Substitutions in a minibinder against a Paenibacillus FabZ family protein

The target is a 3-hydroxyacyl-ACP dehydratase FabZ family protein from Paenibacillus.

Target sequence: MHIVESPKLHILEKTPQEILKQAPPFLFIDRVLRFDGKELECVKHLAYNEPYFAGHFPGEPIVPGVLMIEMAAQASMLLSIALEGSEITEPRIGYLVRTQDFRFYNPGRPGDSLHILVQMKERVGHYHTTKAVLINGQTGAKLGKGELTFFLPEGLG

Starting binder: MTFREAKRRLINAIFDDDDDDDGELNAARYYAYRALYRAIDRAGGNDDDEALQELIRRIEEEFF

In silico complex, binder last:
């Protein structure tokens, strides 16, 4: 058996609130499900009582596409921080600077669990470009996909 | 095919496929990805594990 050498905090040992500076009600990611050193998967459970469903749309609650983009951005920040491998001591702030090629296939509805897969496409300095896919965790249906670029300042320790 | 290559091909299909024509194919890919992930974990990363290699063969036949 090969033992991992130094004690470092694993992304799976922290809640998204301990990792990201966003807080409820704008912290959407509920839990990191898996990380294998390349891809990260996380989940956002859609509750009936989420306030945006009342307005989007009355009588037809579905997740706004722009909020799916925010969910993908939060998942992408979790990926970038996980890839650093550093101890997580303070919640991090990142800045979304670009989205590209986002496409939406199926609506997300109350009662669904959105599984979000993210993969690093490229990193140039503090700019991280990721690919994201949002999937209904119960049915496997693709809800959306796209690419994001965000600026992630160094962690302060 | 190694489990690392099988996983890469399957997840790339999930990320890159523009599946205008069959949502069931994407669901099948995602379920296969989850099954592969669990099989790799059960095998302890041993690419020669018989159950893992059987799953990889089925994935290759079904999707590639």

All structures and binding effects here are computed predictions, not laboratory measurements.

Q: Binder Tyr37, in the second helix, rests against target Arg34. What does p.Tyr37Phe do?

A: Predicted affinity is essentially unchanged, so the starting design remains the running best. Phe37 still meets target Arg34 and also touches Asp36. The ring appears sufficient here without its hydroxyl.

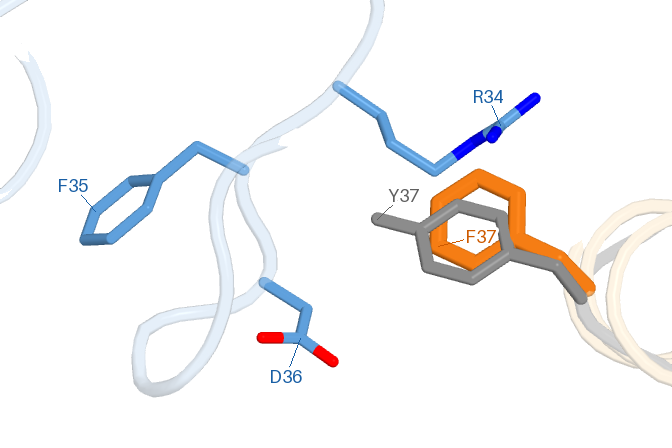
Substitution p.Tyr37Phe near target Arg34, Phe35 and Asp36, with the old side chain gray, the new one orange and target residues blue. Only one of the repeated predictions is pictured each time, with dashes for its possible hydrogen bonds; a bond that most other predictions lack is treated as absent in the text.

Q: Binder Asp19, in the loop between the helices, only grazes target Tyr105. How does p.Asp19Lys fare?

A: The prediction is level with the running best, and the substitution is not kept. Lys19 finds no lasting partner. This position probably contributes too little in this design for a charge reversal to matter.

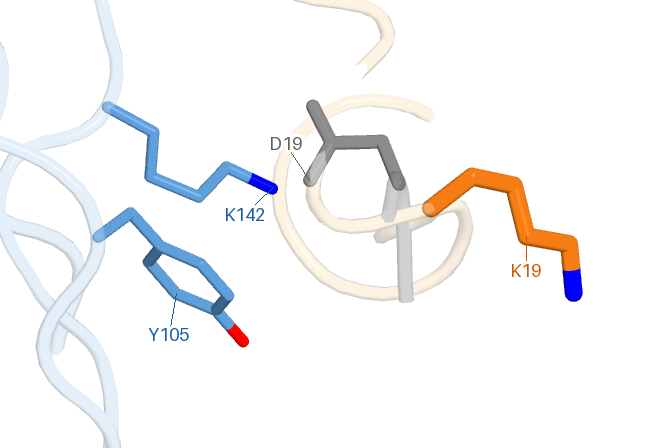
Substitution p.Asp19Lys with target Tyr105 and Lys142.

Q: In the first helix, binder Ile11 lies against target Glu39 and Leu117, while Ile14 skims Val133, Ile135 and Lys142. Loop residue Asp19 grazes target Tyr105. What follows from p.Ile11Leu + p.Ile14Glu + p.Asp19Gln?

A: The result is a large predicted loss, and the candidate is discarded. It cannot be placed reliably on the target, so its contacts are unknown. A glutamate beside hydrophobic target Val133 and Ile135 could be costly, but no substitution is tested alone.

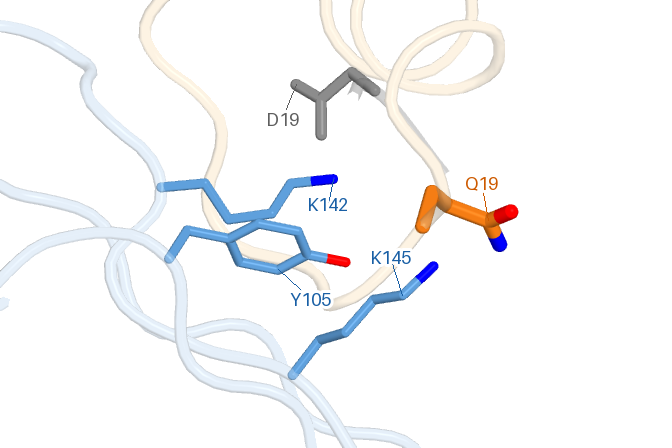
Substitution p.Asp19Gln, laid onto the earlier design's pose, with target Tyr105, Lys142 and Lys145.

Q: Binder Asp20, also in the loop, has no consistent partner on the target. What is the effect of p.Asp20Leu?

A: There is no appreciable predicted change, and Asp20 stays. Leu20 settles against target Tyr105, but binder Asn26 loses its hydrogen bond to the backbone of target Gly140. The gains and losses may cancel.

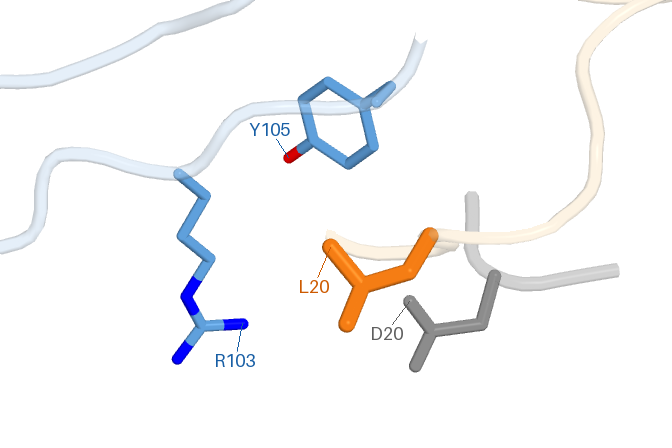
Substitution p.Asp20Leu with target Arg103 and Tyr105.

Q: Binder Asn26, in the second helix, hydrogen-bonds to the backbone of target Gly140 and leans on Lys142. How does p.Asn26Gln compare?

A: It comes out ahead in the prediction and becomes the running best. Gln26 only brushes those residues, so its own contacts do not explain the gain. Elsewhere, binder Lys7 and Arg8 form salt bridges with target Glu39. The binder may sit slightly differently, and glutamine also generally suits a helix better than asparagine.

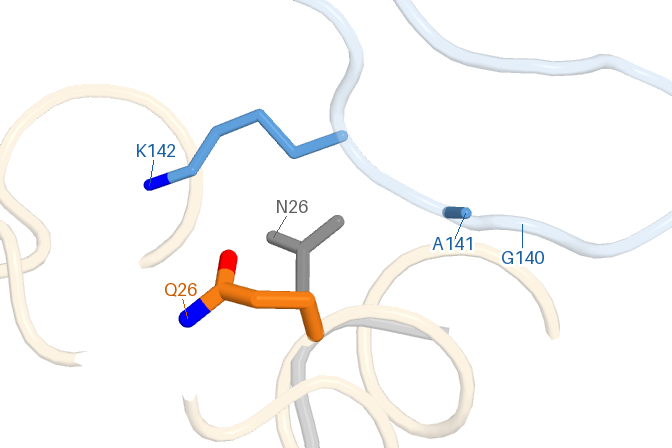
Substitution p.Asn26Gln with target Gly140, Ala141 and Lys142.

Q: Binder Ala27, in the second helix, sits against target Gly140. What happens with p.Ala27Leu?

A: Predicted affinity decreases sharply, and Ala27 is retained. Leu27 still touches target Gly140, but binder Tyr31 loses a hydrogen bond to the backbone of target Thr139, and Arg8 loses its salt bridge. New bonds to target Lys142 and Lys145 do not compensate. Glycine lets a helix approach closely, and leucine probably needs more room than that allows.

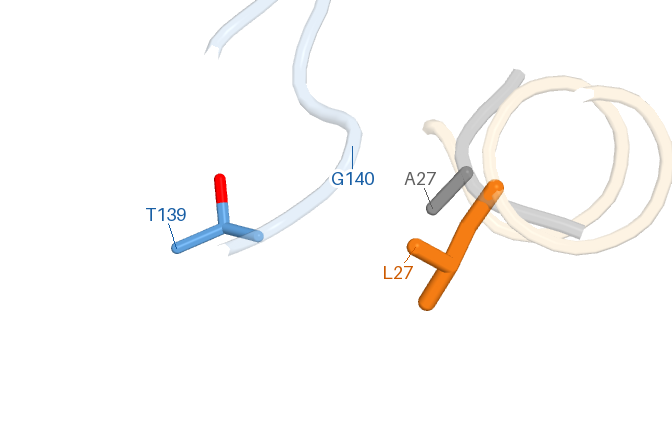
Substitution p.Ala27Leu with target Thr139 and Gly140.

Q: Binder Arg8, in the first helix, forms a salt bridge with target Glu39 while pressing against the positively charged Lys38. What does p.Arg8Asp bring?

A: The predicted effect is positive, making this the running best. Asp8 pairs with target Lys38, though it now lies near the like charge of Glu39. Lys38 seems the more useful partner, perhaps because binder Lys7 already serves Glu39. Binder Tyr37 also gains a hydrogen bond to target Asp36.

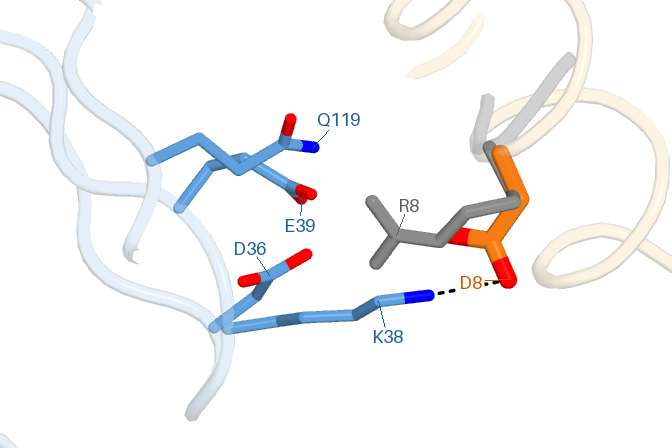
Substitution p.Arg8Asp with target Asp36, Lys38, Glu39 and Gln119.

Q: Binder Ile14 contacts target Val133. Its helix neighbor Phe15 covers a patch of target strands made of Leu117, Val118, Gln119, Lys131, Ala132 and Val133, and loop residue Asp17 skims target Lys142 and Lys145. How does p.Ile14Trp + p.Phe15Trp + p.Asp17Tyr perform?

A: This candidate comes out far behind in the prediction and is dropped. Trp14 reaches target Leu117 and Ile135, Trp15 gives up Leu117 and Val118, and Tyr17 stays peripheral. Adjacent tryptophans may crowd the patch, although the loss cannot be assigned to any one substitution.

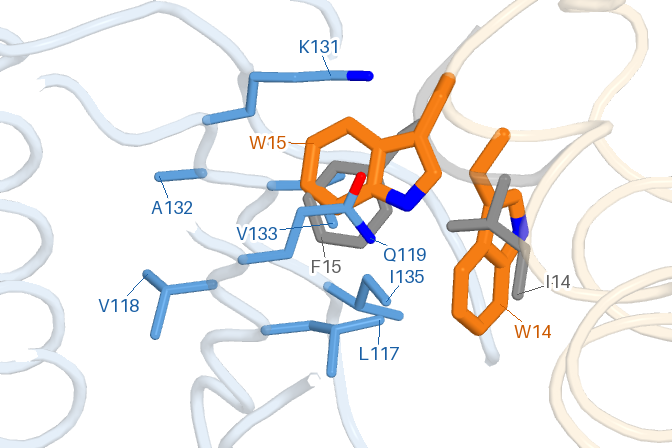
Substitutions p.Phe15Trp and p.Ile14Trp with target Leu117, Gln119, Lys131, Val133 and Ile135.

Q: Binder Asp17 makes only glancing contact with target Lys142 and Lys145. What comes of p.Asp17Glu?

A: The predicted effect is neutral, leaving the running best as it is. Glu17 makes a backbone hydrogen bond with target Lys142, and binder Asp18 replaces Asp19 as the partner of target Arg103. The acidic loop seems simply to exchange comparable interactions.

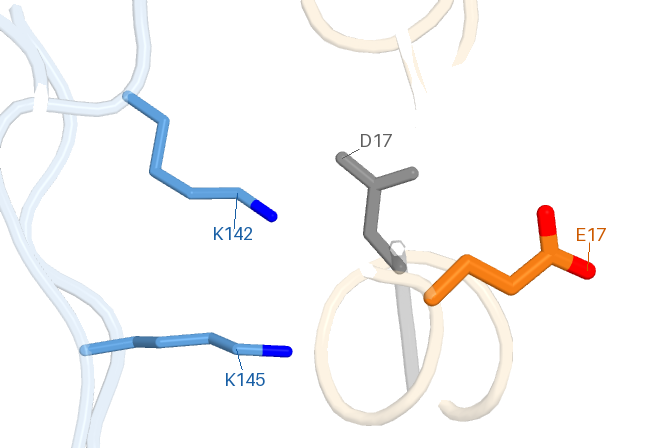
Substitution p.Asp17Glu with target Lys142 and Lys145.

Q: Binder Phe15 spans the target strands at Leu117 to Gln119 and Lys131 to Val133. What is the outcome of p.Phe15Val?

A: Predicted affinity decreases, so Phe15 stays. Val15 makes a backbone hydrogen bond with target Lys145 but, within the patch, touches only Lys131. A short, branched side chain probably leaves too much of this surface uncovered.

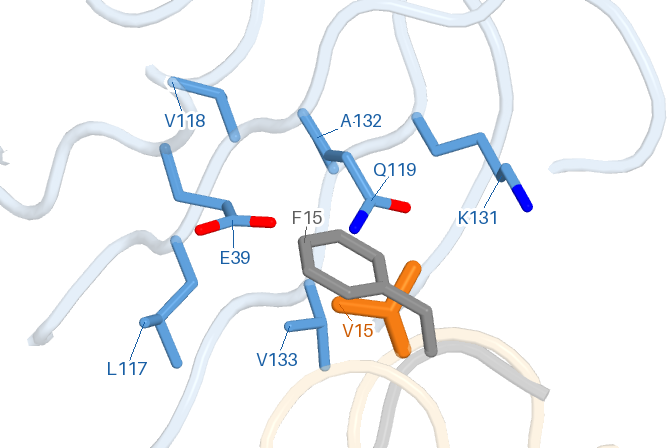
Substitution p.Phe15Val with target Leu117, Val118, Gln119, Lys131, Ala132 and Val133.

Q: Binder Phe15 occupies that same patch. Asp19 now forms a salt bridge with target Arg103 and a hydrogen bond with Tyr105, and binder Tyr33, in the second helix, touches target Leu117. What about p.Phe15Tyr + p.Asp19Phe + p.Tyr33Gln?

A: The predicted effect is strongly negative, and none is kept. No trustworthy binding arrangement emerges. Burying a hydroxyl at position 15, removing the loop's salt bridge or losing the ring at position 33 could each contribute, but they cannot be separated.

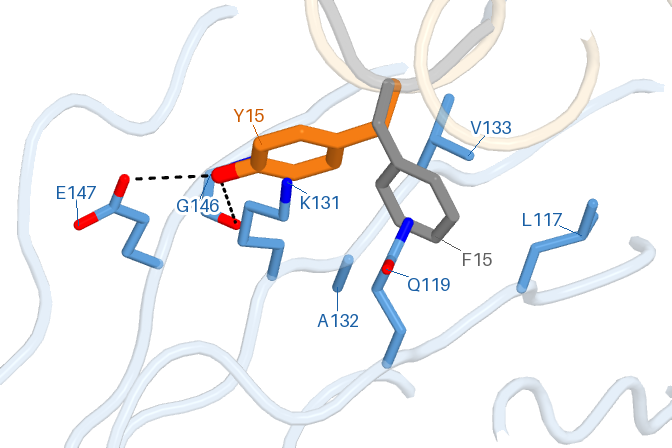
Substitution p.Phe15Tyr with target Leu117, Gln119, Lys131, Ala132 and Val133.

Q: Binder Asp8 pairs with target Lys38, Ile14 touches target Val133, and Tyr37 meets target Arg34 and hydrogen-bonds to Asp36. Where does p.Asp8Met + p.Ile14Leu + p.Tyr37His land?

A: It falls well behind in the prediction and is set aside. Met8 has no stable partner, Leu14 makes only light contacts, and His37 keeps target Arg34 but loses the bond to Asp36. Binder Lys7 and Asp19 also lose salt bridges. Weakening several sites together is a plausible cause, with each one's share unknown.

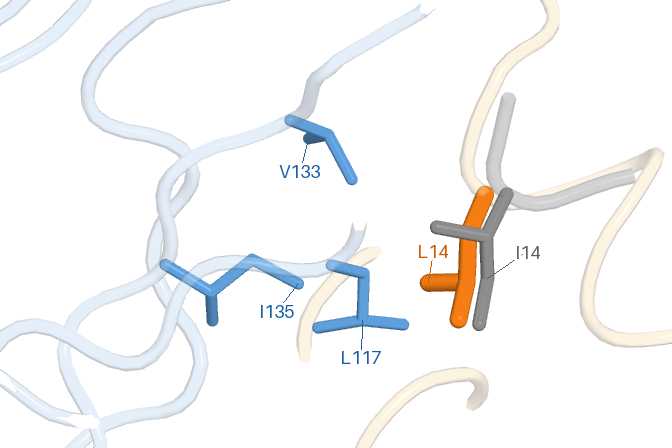
Substitution p.Ile14Leu with target Leu117, Val133 and Ile135.

Q: Binder Ile11 contacts target Glu39 and Leu117. In the second helix, Gly23 has no regular partner, while Tyr31 rests on target Thr139 and hydrogen-bonds to the backbone of Gln138 and Thr139. What does p.Ile11Val + p.Gly23Gln + p.Tyr31Leu do?

A: It yields a predicted gain, and all three substitutions enter the running best. Val11 keeps only target Glu39, Gln23 hydrogen-bonds to target Asn106, and Leu31 lies against target Gly140. Binder Asp20 also engages target Tyr105. Replacing glycine may steady the helix, and the smaller side chains may permit a closer fit, but the credit belongs to the combination.

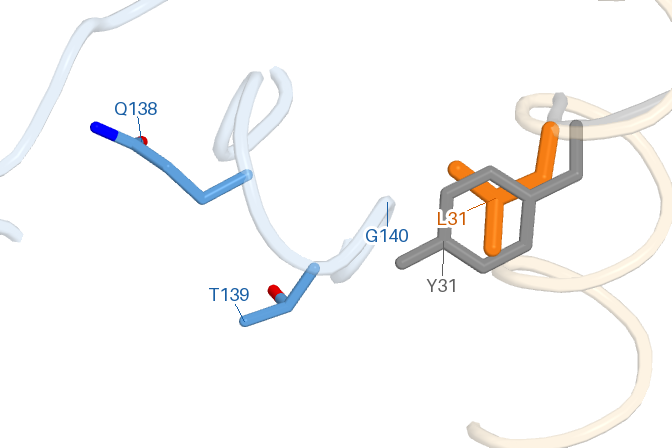
Substitution p.Tyr31Leu with target Gln138, Thr139 and Gly140.

Q: Binder Ala27 still sits against target Gly140, now with Leu31 alongside. How does p.Ala27Leu fare in this setting?

A: A large predicted loss results, and Ala27 remains. Leu27 contacts target Thr139 instead of Gly140. Binder Ile14 loses target Val133, Tyr30 loses its packing against target Glu41, and Arg4 loses its salt bridge with target Asp36. The same outcome in both settings suggests that bulk here disturbs how the whole binder sits.

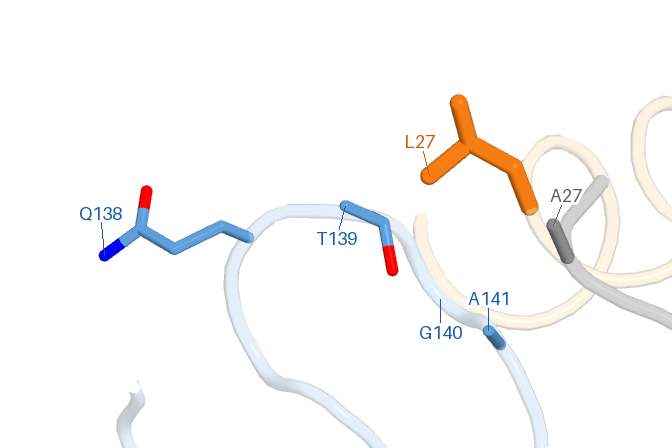
Substitution p.Ala27Leu with target Gln138, Thr139, Gly140 and Ala141.

Q: Binder Val11 touches target Glu39. What is the effect of p.Val11Tyr?

A: The candidate comes out behind in the prediction, so Val11 is kept. Tyr11 adds contacts with target Leu117 and Val118 and hydrogen bonds to the backbone of Leu40 and Val118. However, the links from binder Arg4, Phe15 and Tyr33 to target Asp36, Lys145 and Glu41, respectively, disappear. The ring may gain its contacts by shifting the binder away from more useful ones.

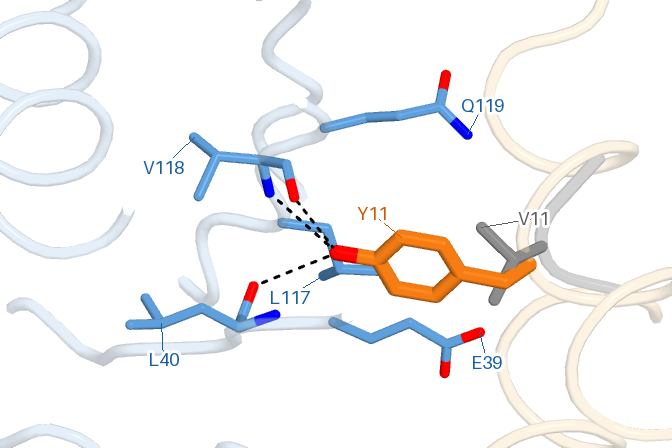
Substitution p.Val11Tyr with target Glu39, Leu40, Leu117, Val118 and Gln119.

Q: Binder Arg4, in the first helix, forms a salt bridge and a hydrogen bond with target Asp36. Phe15 covers the strand patch, and binder Arg34, in the second helix, hydrogen-bonds to the backbone of target Gly137. How does p.Arg4Lys + p.Phe15Met + p.Arg34Gln compare?

A: Predicted affinity holds about steady, and the running best is unchanged. Lys4 has no persistent contact, Met15 covers target Leu117, Val118, Lys131 and Val133, and Gln34 preserves the bond to Gly137. Methionine seems long and flexible enough to do much of phenylalanine's job, though offsetting effects are possible.

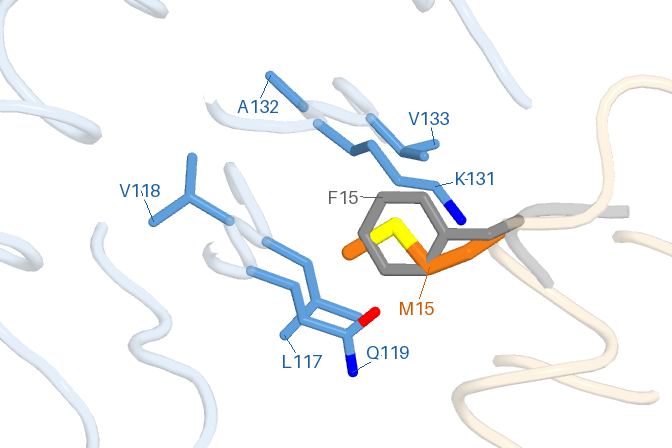
Substitution p.Phe15Met with target Leu117, Val118, Gln119, Lys131, Ala132 and Val133.

The best design overall carries p.Arg8Asp + p.Ile11Val + p.Gly23Gln + p.Asn26Gln + p.Tyr31Leu. It comes out far ahead of the start in the prediction, with a confidently modelled interface.

Final binder: MTFREAKDRLVNAIFDDDDDDDQELQAARYLAYRALYRAIDRAGGNDDDEALQELIRRIEEEFF

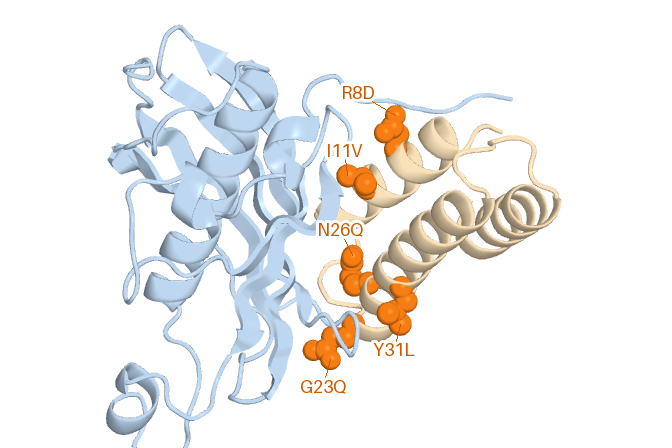
The final complex, with the target pale blue, the binder pale orange and side chains that differ from the start shown as orange spheres.

The predictions favor a hydrophobic side chain with good reach at binder position 15, over the target strands around Leu117 and Val133. Phenylalanine serves, methionine is tolerated in combination, and valine appears too short. Ile14 is best retained beside it, although its replacements appear only in combinations. Binder Tyr30, never varied, also carries the interface, touching target Glu41, His115 and Ile135.

Near target Gly140, the predictions favor alanine at binder position 27 and glutamine at 26. Leu31 and Gln23 belong to a favorable combination with Val11. By target Asp36, Lys38 and Glu39, they favor complementary charges, with an acidic residue at position 8 alongside binder Arg4 and Lys7. The acidic loop faces target Lys142 and Lys145, yet single substitutions at 17, 19 and 20 change little. The clearest things to avoid are leucine at 27, tyrosine at 11 and valine at 15, and extra contacts alone are no assurance of a predicted gain.